The target is a MoaD/ThiS family protein from a Deltaproteobacteria bacterium.

Target sequence: MARVRVKLAGMIERRMVNQVYEEELEKELRLKELFERLDKKGGRSKRYFKQMLKLPIQPVLLINGEQSDLPEALEKVVKDGDEIALLMPMAGG

Starting nanobody, numbered sequentially along the chain: QVQLQESGGGLVQPGGSLRLSCAASGLTADILFDSWYRQAPGKERELVATTKHRNGSTQYADSVKGRFTISRDNAKNTVSLQMNSLKPEDTAVYYCNLLVLYGNDVYLYWGQGTQVTVSS

Here is the predicted structure of the unmutated complex.
């Protein structure tokens, strides 16, 4: 059982997005699988992780406060206590 | 204290060029994104150009694609915006913006802005 926290913040197609997710994982997931799971929970047209990863500029991925390279880090296995942030440029406070 | 100083604004005729620069001082942390925003009178501030510090990838507003180029000089800790083929609708105050990682936290810094006026 892994408990993880995910923050998604920044501009997606002219919209400022700021979301925080707290998840409990009963099985081992890769980071890309976690993002897909969170997109499914967001409802119809709120596939923010998919949208952010499609942009011409890559988002910044932080795992426990350290930058990780995309797309390679999407294959990493999520661990108990991980804090993950996916960030884009931000317009305001 | 982190301070951003923009320069290079001014008055230019349509079709002309300007190069904006933003020098950062007091910065002891990792830059995640360098961005230029602009705000025209009566309008909301909009993202013009951004570059991801780590890998240099870029994104531009559709209205400036092919005319503007963002670049960074790490030795001088300076980000620049080359603006070519300027149009009256490019008239705005241009702001430098940094998204910065310090420890486990992310911080947002703004410059004071530099005026660009494109007019006959």
């Amino acid at each position: 059982m892994a408990r993880v926290r995910v923050k998604l913040a920044g501009m997606i197609e002219r919209r400022m997005v700021n979301q925080v997710y707290e998840e409990e994982l009963e099985k081992e997931l890769r980071l890309k699988e976690l993002f897909e799971r969170l997109d499914k929970k967001g409802g119809r047209s709120k596939r923010y992780f998919k949208q952010m990863l499609k942009l011409p500029i890559q988002p910044v991925l932080l795992i426990n406060g350290e930058q990780s390279d995309l797309p390679e880090a999407l294959e990493k296995v999520v661990k108990d206590g991980d804090e993950i942030a996916l960030l884009m440029p931000m317009a305001g406070g | 204290q982190v301070q951003l100083q923009e320069s290079g604004g001014g008055l230019v005729q349509p079709g002309g060029s300007l190069r904006l620069s933003c020098a950062a001082s007091g910065l002891t942390a990792d830059i995640l994104f360098d961005s230029w925003y602009r705000q025209a009178p009566g309008k909301e501030r909009e993202l013009v150009a951004t570059t991801k510090h780590r890998n240099g990838s870029t994104q531009y507003a559709d209205s400036v694609k092919g005319r503007f180029t963002i670049s960074r000089d790490n030795a001088k800790n300076t980000v620049s915006l080359q603006m070519n083929s300027l149009k009256p609708e490019d008239t705005a105050v241009y702001y430098c913006n940094l998204l910065v990682l310090y420890g486990n936290d992310v911080y947002l810094y703004w410059g004071q802005g530099t005026q660009v006026t494109v007019s006959s």

All structures and binding outcomes here are computational predictions, and none has been measured.

The first design combines F33W in CDR1 with K52N in CDR2, and it is predicted to bind far less tightly than the starting nanobody. Originally, the binder's F33 sits against a largely hydrophobic target patch of I57, P59, V60, L87, M88 and P89. Its K52 lies along target I57, Q58 and V60 and hydrogen-bonds to the backbone of P59. The variant has no reliable bound model, so neither substitution can be singled out. The starting nanobody remains the incumbent, the best design so far.

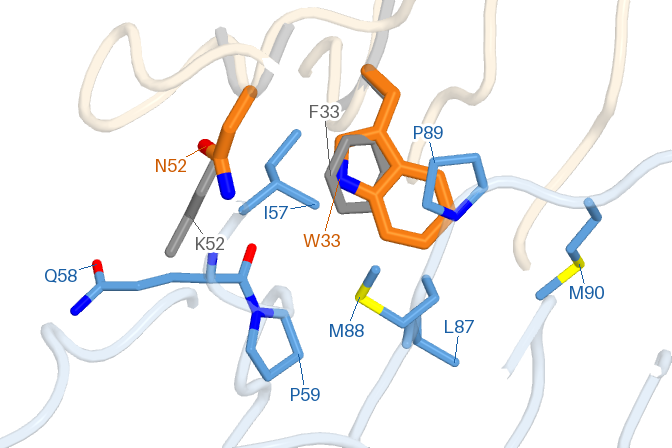
F33W and K52N laid onto the earlier pose near target I57, P59 and M88, with old side chains gray, new ones orange and target residues blue. Each close-up shows one of several predicted models, with close polar atoms joined by dashes; some don't hold up in repeat predictions, and the text doesn't count them.

L99W, in CDR3, weakens predicted binding. The leucine rests on target M90, whereas the tryptophan reaches I57, V60, M88 and P89 in a shifted pose. Binder D105 gains a salt bridge to target K7, but binder F33 loses target I57 and P59. The large ring probably competes for the surface F33 already covers, and the design is dropped.

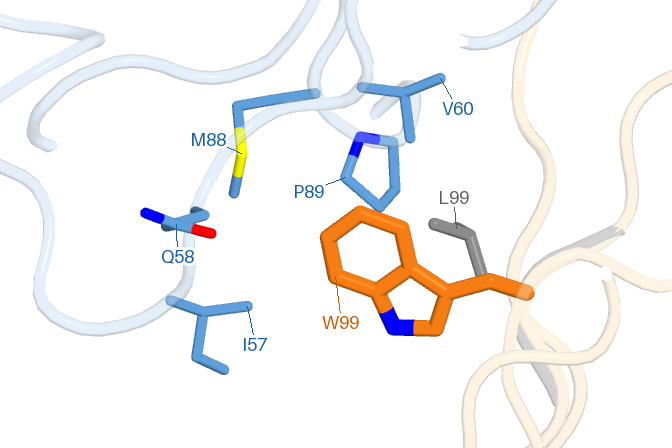
L99W near target I57, V60, M88 and P89, with the old binder laid onto the new pose.

For this binder, N104G in CDR3 is predicted to help binding. The asparagine only grazes target N64 and G65, and the glycine just brushes G65. The contacts don't explain the gain, though glycine may let the loop turn more comfortably. This design becomes the incumbent.

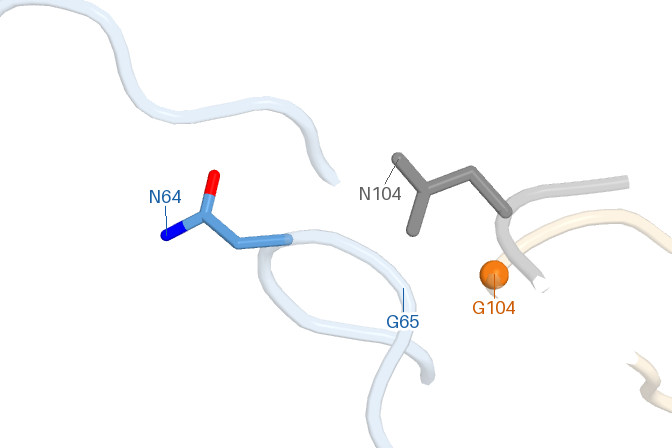
N104G beside target N64 and G65.

Basically, S57G in CDR2 pushes predicted binding downward. The serine leans on target I57 and hydrogen-bonds to the backbone of Q58, while glycine hardly reaches I57. Binder K52 and N55 also lose their hydrogen bonds to Q58, and N55 bonds to target D69 instead. In this version of the loop, the serine seems to support a polar network around Q58. The incumbent stays.

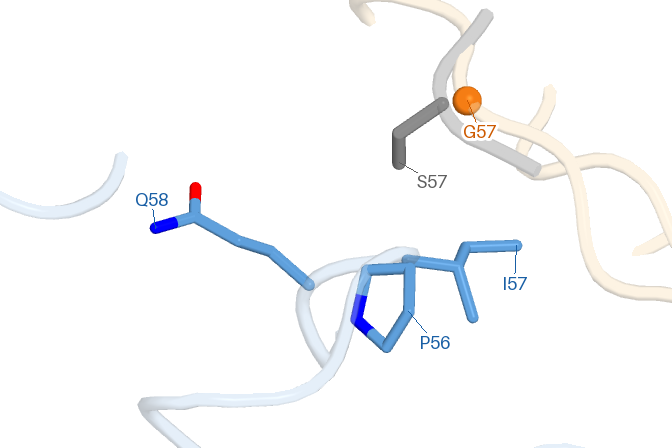
S57G beside target P56, I57 and Q58.

Once D30S and S57G are made together, the binder is expected to grip far more loosely than the incumbent. The hydrogen bonds to target Q58 disappear again, and binder F33 also comes off target P59. Neither aspartate nor serine at CDR1 position 30 holds a lasting target contact, so any added cost is presumably indirect, perhaps through loop shape. The pair is discarded.

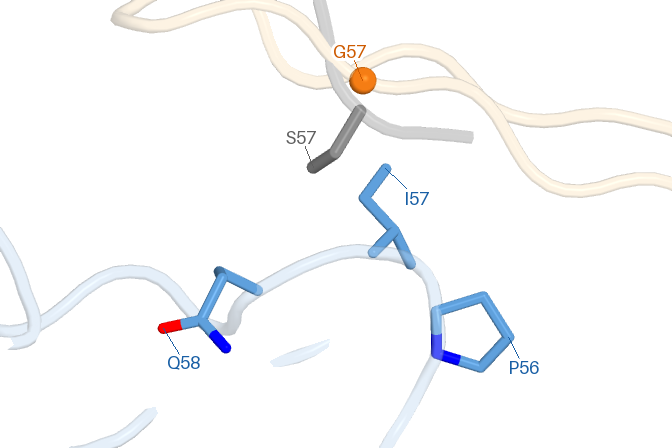
S57G with target P56, I57 and Q58.

The design with N97T and L101T, both in CDR3, is predicted to bind much less tightly than the incumbent. Binder N97 only skims target M90, and threonine there makes no consistent contact. Binder L101 has a hydrophobic partner in target L62, which the shorter, more polar threonine gives up for a faint touch on G65. F33 also loses target P59 and L87. The missing leucine contact is a plausible cause, but it is not tested separately. Neither substitution is kept.

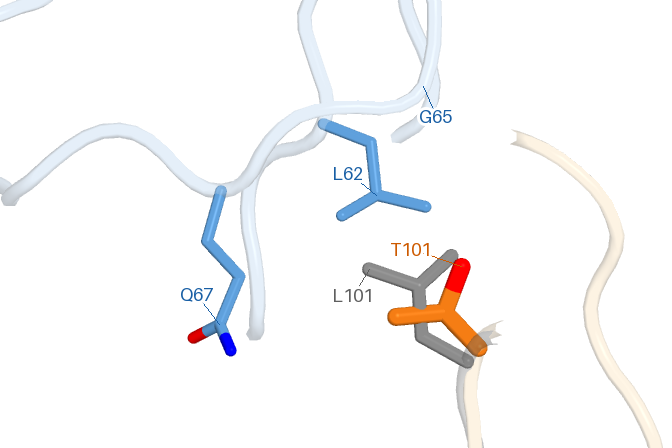
L101T near target L62, G65 and Q67.

F33W with Q59F in CDR2 sharply weakens predicted binding. Tryptophan at 33 keeps target V60, L87, M88 and P89 but loses I57 and P59, and binder T50 and K52 lose I57 too. Phenylalanine at 59 adds target P56 to the glutamine's contact with I57. My inference is that the bulkier ring at 33 unsettles the fit around I57, although Q59F may share the blame. The incumbent holds.

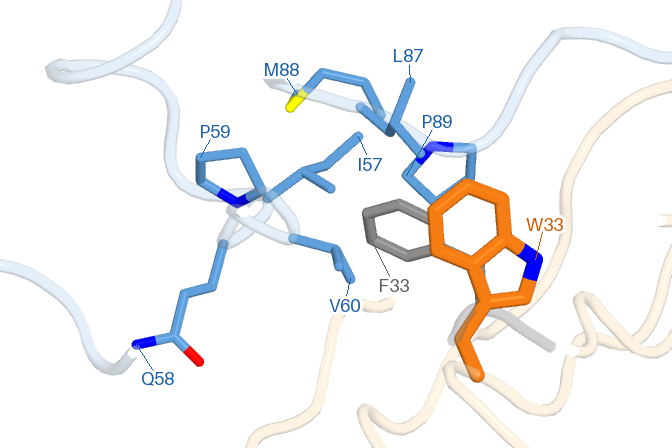
F33W with target I57, P59, V60, L87, M88 and P89.

For this binder, Q59L together with L99M helps binding in the prediction. Where binder Q59 meets only target I57, leucine covers both P56 and I57, a sensible match of nonpolar surfaces. Methionine at 99 keeps the leucine's contact with target M90. Nearby, framework Y37 and R45 pick up target G92, while Y37 and W110 release A91. The credit can't be divided between the substitutions, and both join N104G in the new incumbent.

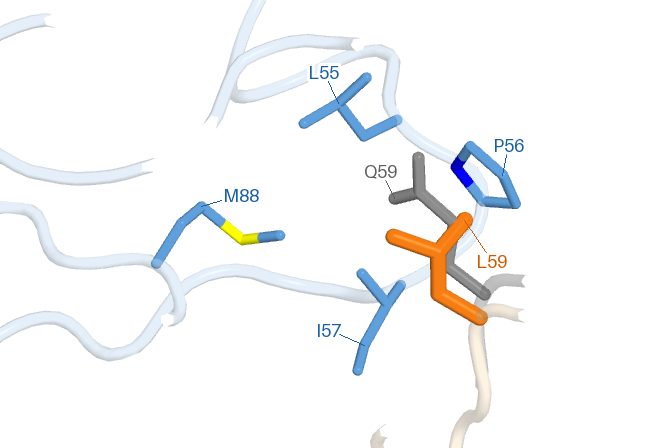
Q59L near target L55, P56, I57 and M88.

Basically, K52R plus R54S in CDR2 moves predicted binding down. Arginine at 52 still lies against target I57 and V60, but it trades the lysine's hydrogen bonds to Q58 and the P59 backbone for bonds to the Q58 backbone and Q67. Serine at 54 has no lasting contact, so the original arginine's salt bridge to target D69 and its hold on Q67 are gone. Losing that charge pair is a likely contributor, and the design is set aside.

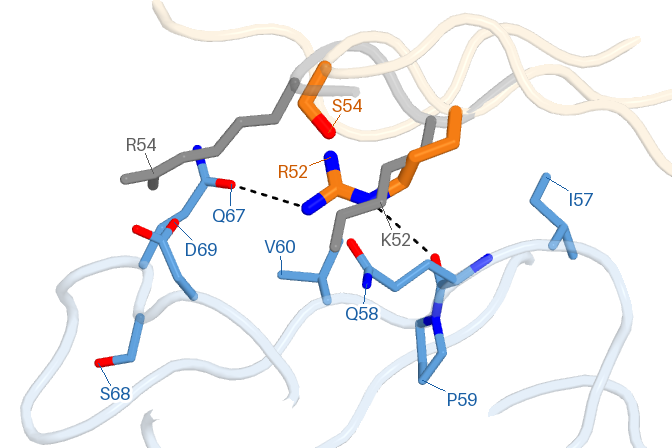
K52R and R54S near target Q58, P59, Q67 and D69.

With T50V in CDR2 and L108W in CDR3, the binder is expected to hold the target far more loosely than the incumbent does. Valine meets target I57 and P89 just as threonine does. Tryptophan at 108 presses on target M90, which the leucine only brushes in the incumbent, but binder M99 loses M90. The ring may be displacing a better partner, though the contacts hardly account for so large a drop. Both are left behind.

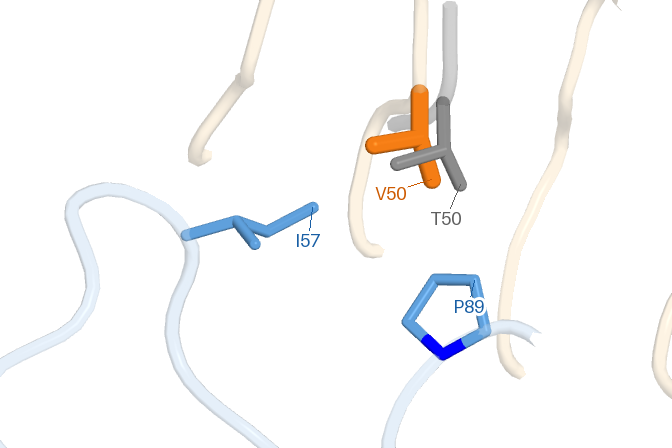
T50V beside target I57 and P89.

The F33V design is predicted to bind far less tightly than the incumbent. The phenylalanine spans the target patch from I57 to P89, while valine only grazes Q67 in a different pose. As a lone substitution, this shows directly that position 33 matters. A small hydrophobic side chain apparently cannot anchor the interface as the ring does, so F33 stays.

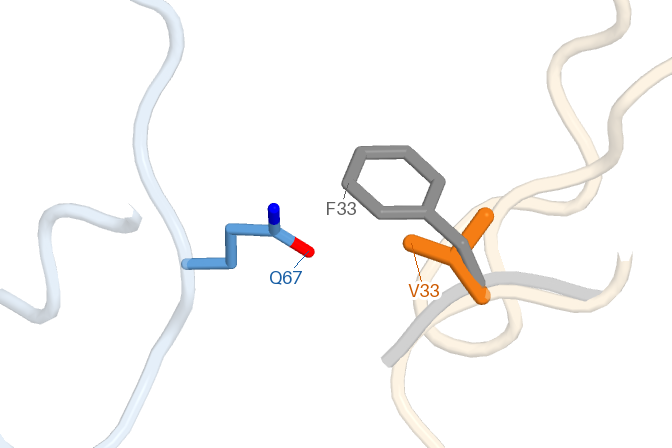
F33V near target Q67, with the old binder laid onto the new pose.

F33K with S35T, both in CDR1, greatly weakens modelled binding. The ring's contacts vanish, as does the slight touch of binder S35 on target P89. The pose changes, and neither new residue keeps a stable contact. A charged lysine is probably a poor match for the nonpolar patch, though S35T is not assessed alone. The incumbent is unchanged.

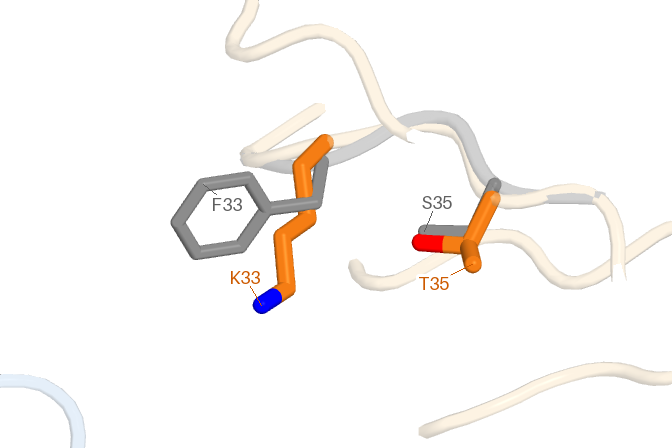
F33K and S35T, with the old binder laid onto the new pose and no target residue close enough to draw.

For this binder, F33L with K52I is predicted to hinder binding severely. Leucine at 33 retains target V60, M88 and P89 but misses I57, P59 and L87. Isoleucine at 52 stays against I57 and V60 but cannot make the lysine's hydrogen bonds. Binder S57 also loses its bond to the target Q58 backbone. Being hydrophobic is apparently not enough for this pair, and it is not carried forward.

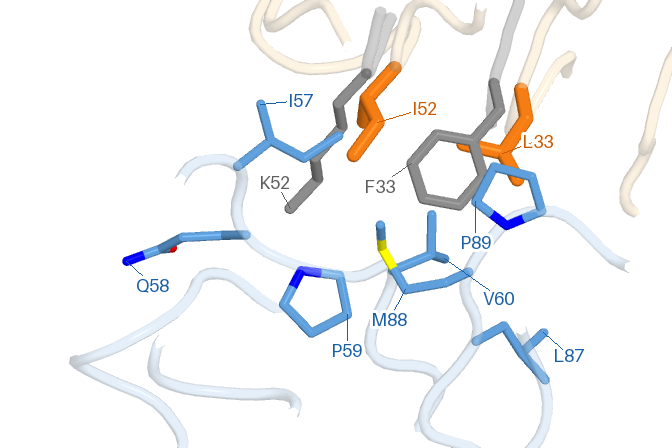
F33L and K52I with target I57, Q58, P59, V60 and M88.

Basically, L32I in CDR1 plus G104D in CDR3 sends predicted binding a long way down. In the incumbent, L32 rests on target V60 and G104 is only lightly in touch with target G65. No trustworthy pose emerges for the variant, so contacts can't explain the result. Branching near the backbone at 32 or giving up glycine's flexibility at 104 could each be responsible. The incumbent stays.

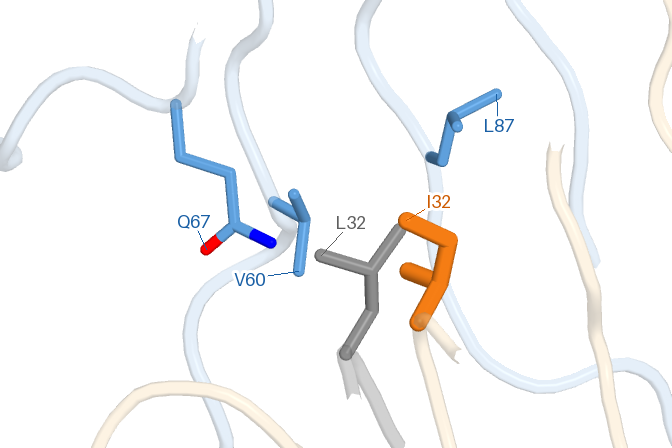
L32I near target V60, Q67 and L87.

Once F33Y and K52Y are in place, the modelled grip is far looser than the incumbent's. Tyrosine at 33 keeps much of the patch and adds hydrogen bonds to the target backbone at Q58, V60 and L87, but loses P59. Tyrosine at 52 bonds to target Q67 in place of Q58 and P59, and binder S57 loses its hold on target I57 and Q58. The new bonds may not repay the cost of burying a hydroxyl and fitting another large ring. The pair is dropped.

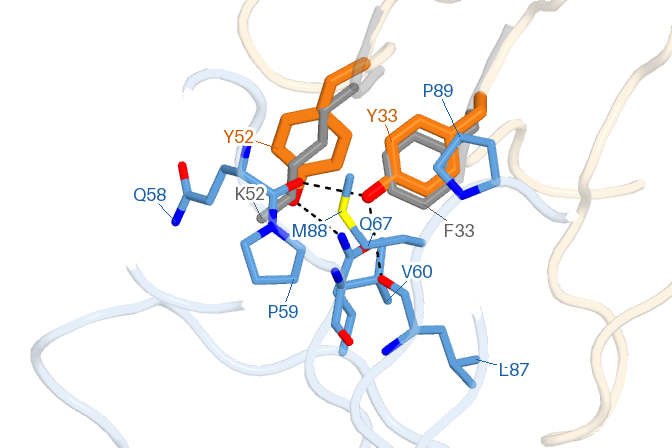
F33Y and K52Y with target Q58, P59, V60, Q67 and L87.

The design pairing K52H with S57G is predicted to bind more tightly than the incumbent. Histidine lies against target I57, Q58 and V60 without the lysine's hydrogen bonds, and glycine again gives up the serine's bond to the Q58 backbone. Framework L47 gains target P89, while F33 loses L87 and T50 loses I57. These contacts don't readily explain the improvement. S57G is unfavorable in the earlier designs with K52, so glycine may suit the loop better beside histidine. However, K52H is never tested alone, and Q59L and L99M are now present too. Both substitutions are kept.

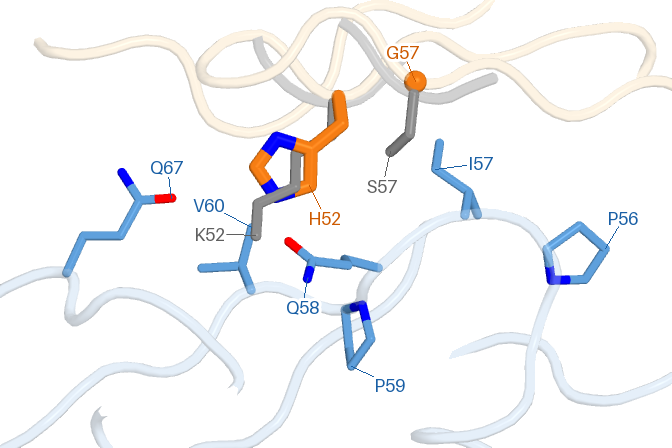
K52H and S57G near target I57, Q58, P59 and V60.

That makes this the best design overall. It carries K52H, S57G, Q59L, L99M and N104G, has a confidently modelled interface, and is predicted to bind far better than the starting nanobody.

Final sequence: QVQLQESGGGLVQPGGSLRLSCAASGLTADILFDSWYRQAPGKERELVATTHHRNGGTLYADSVKGRFTISRDNAKNTVSLQMNSLKPEDTAVYYCNLMVLYGGDVYLYWGQGTQVTVSS

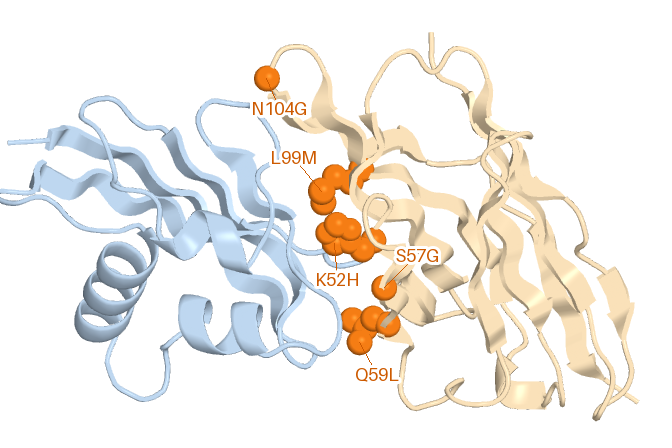
The whole final complex, with the target pale blue, the binder pale orange and side chains that differ from the start as orange spheres.

For this target, the predictions favor phenylalanine at binder position 33, seated on target I57, P59, V60, M88 and P89. Every design that replaces it fares far worse, although only valine is tested alone. Around it, they favor medium-sized nonpolar side chains on the binder: L32 on target V60, L59 on P56 and I57, M99 on L87 and M90, L101 on L62, and L108 on M90.

At the polar edge, the best model keeps binder R54 paired with target D69 and binder N55 bonded to target Q58. Binder H52 and G57 are best treated as a pair, and glycine is favored at 104. Framework Y37 and R45 hydrogen-bond to the backbone of the target's tail at M90 and G92, though neither is varied.

The predictions argue against tryptophan at 99 and against G57 alongside K52. Less certainly, since these come in pairs, they disfavor tryptophan at 108 and short polar residues at 54 or 101. Added bulk or new hydrogen bonds tend not to pay off in these models when they disturb the existing fit around target I57, P59 and M90.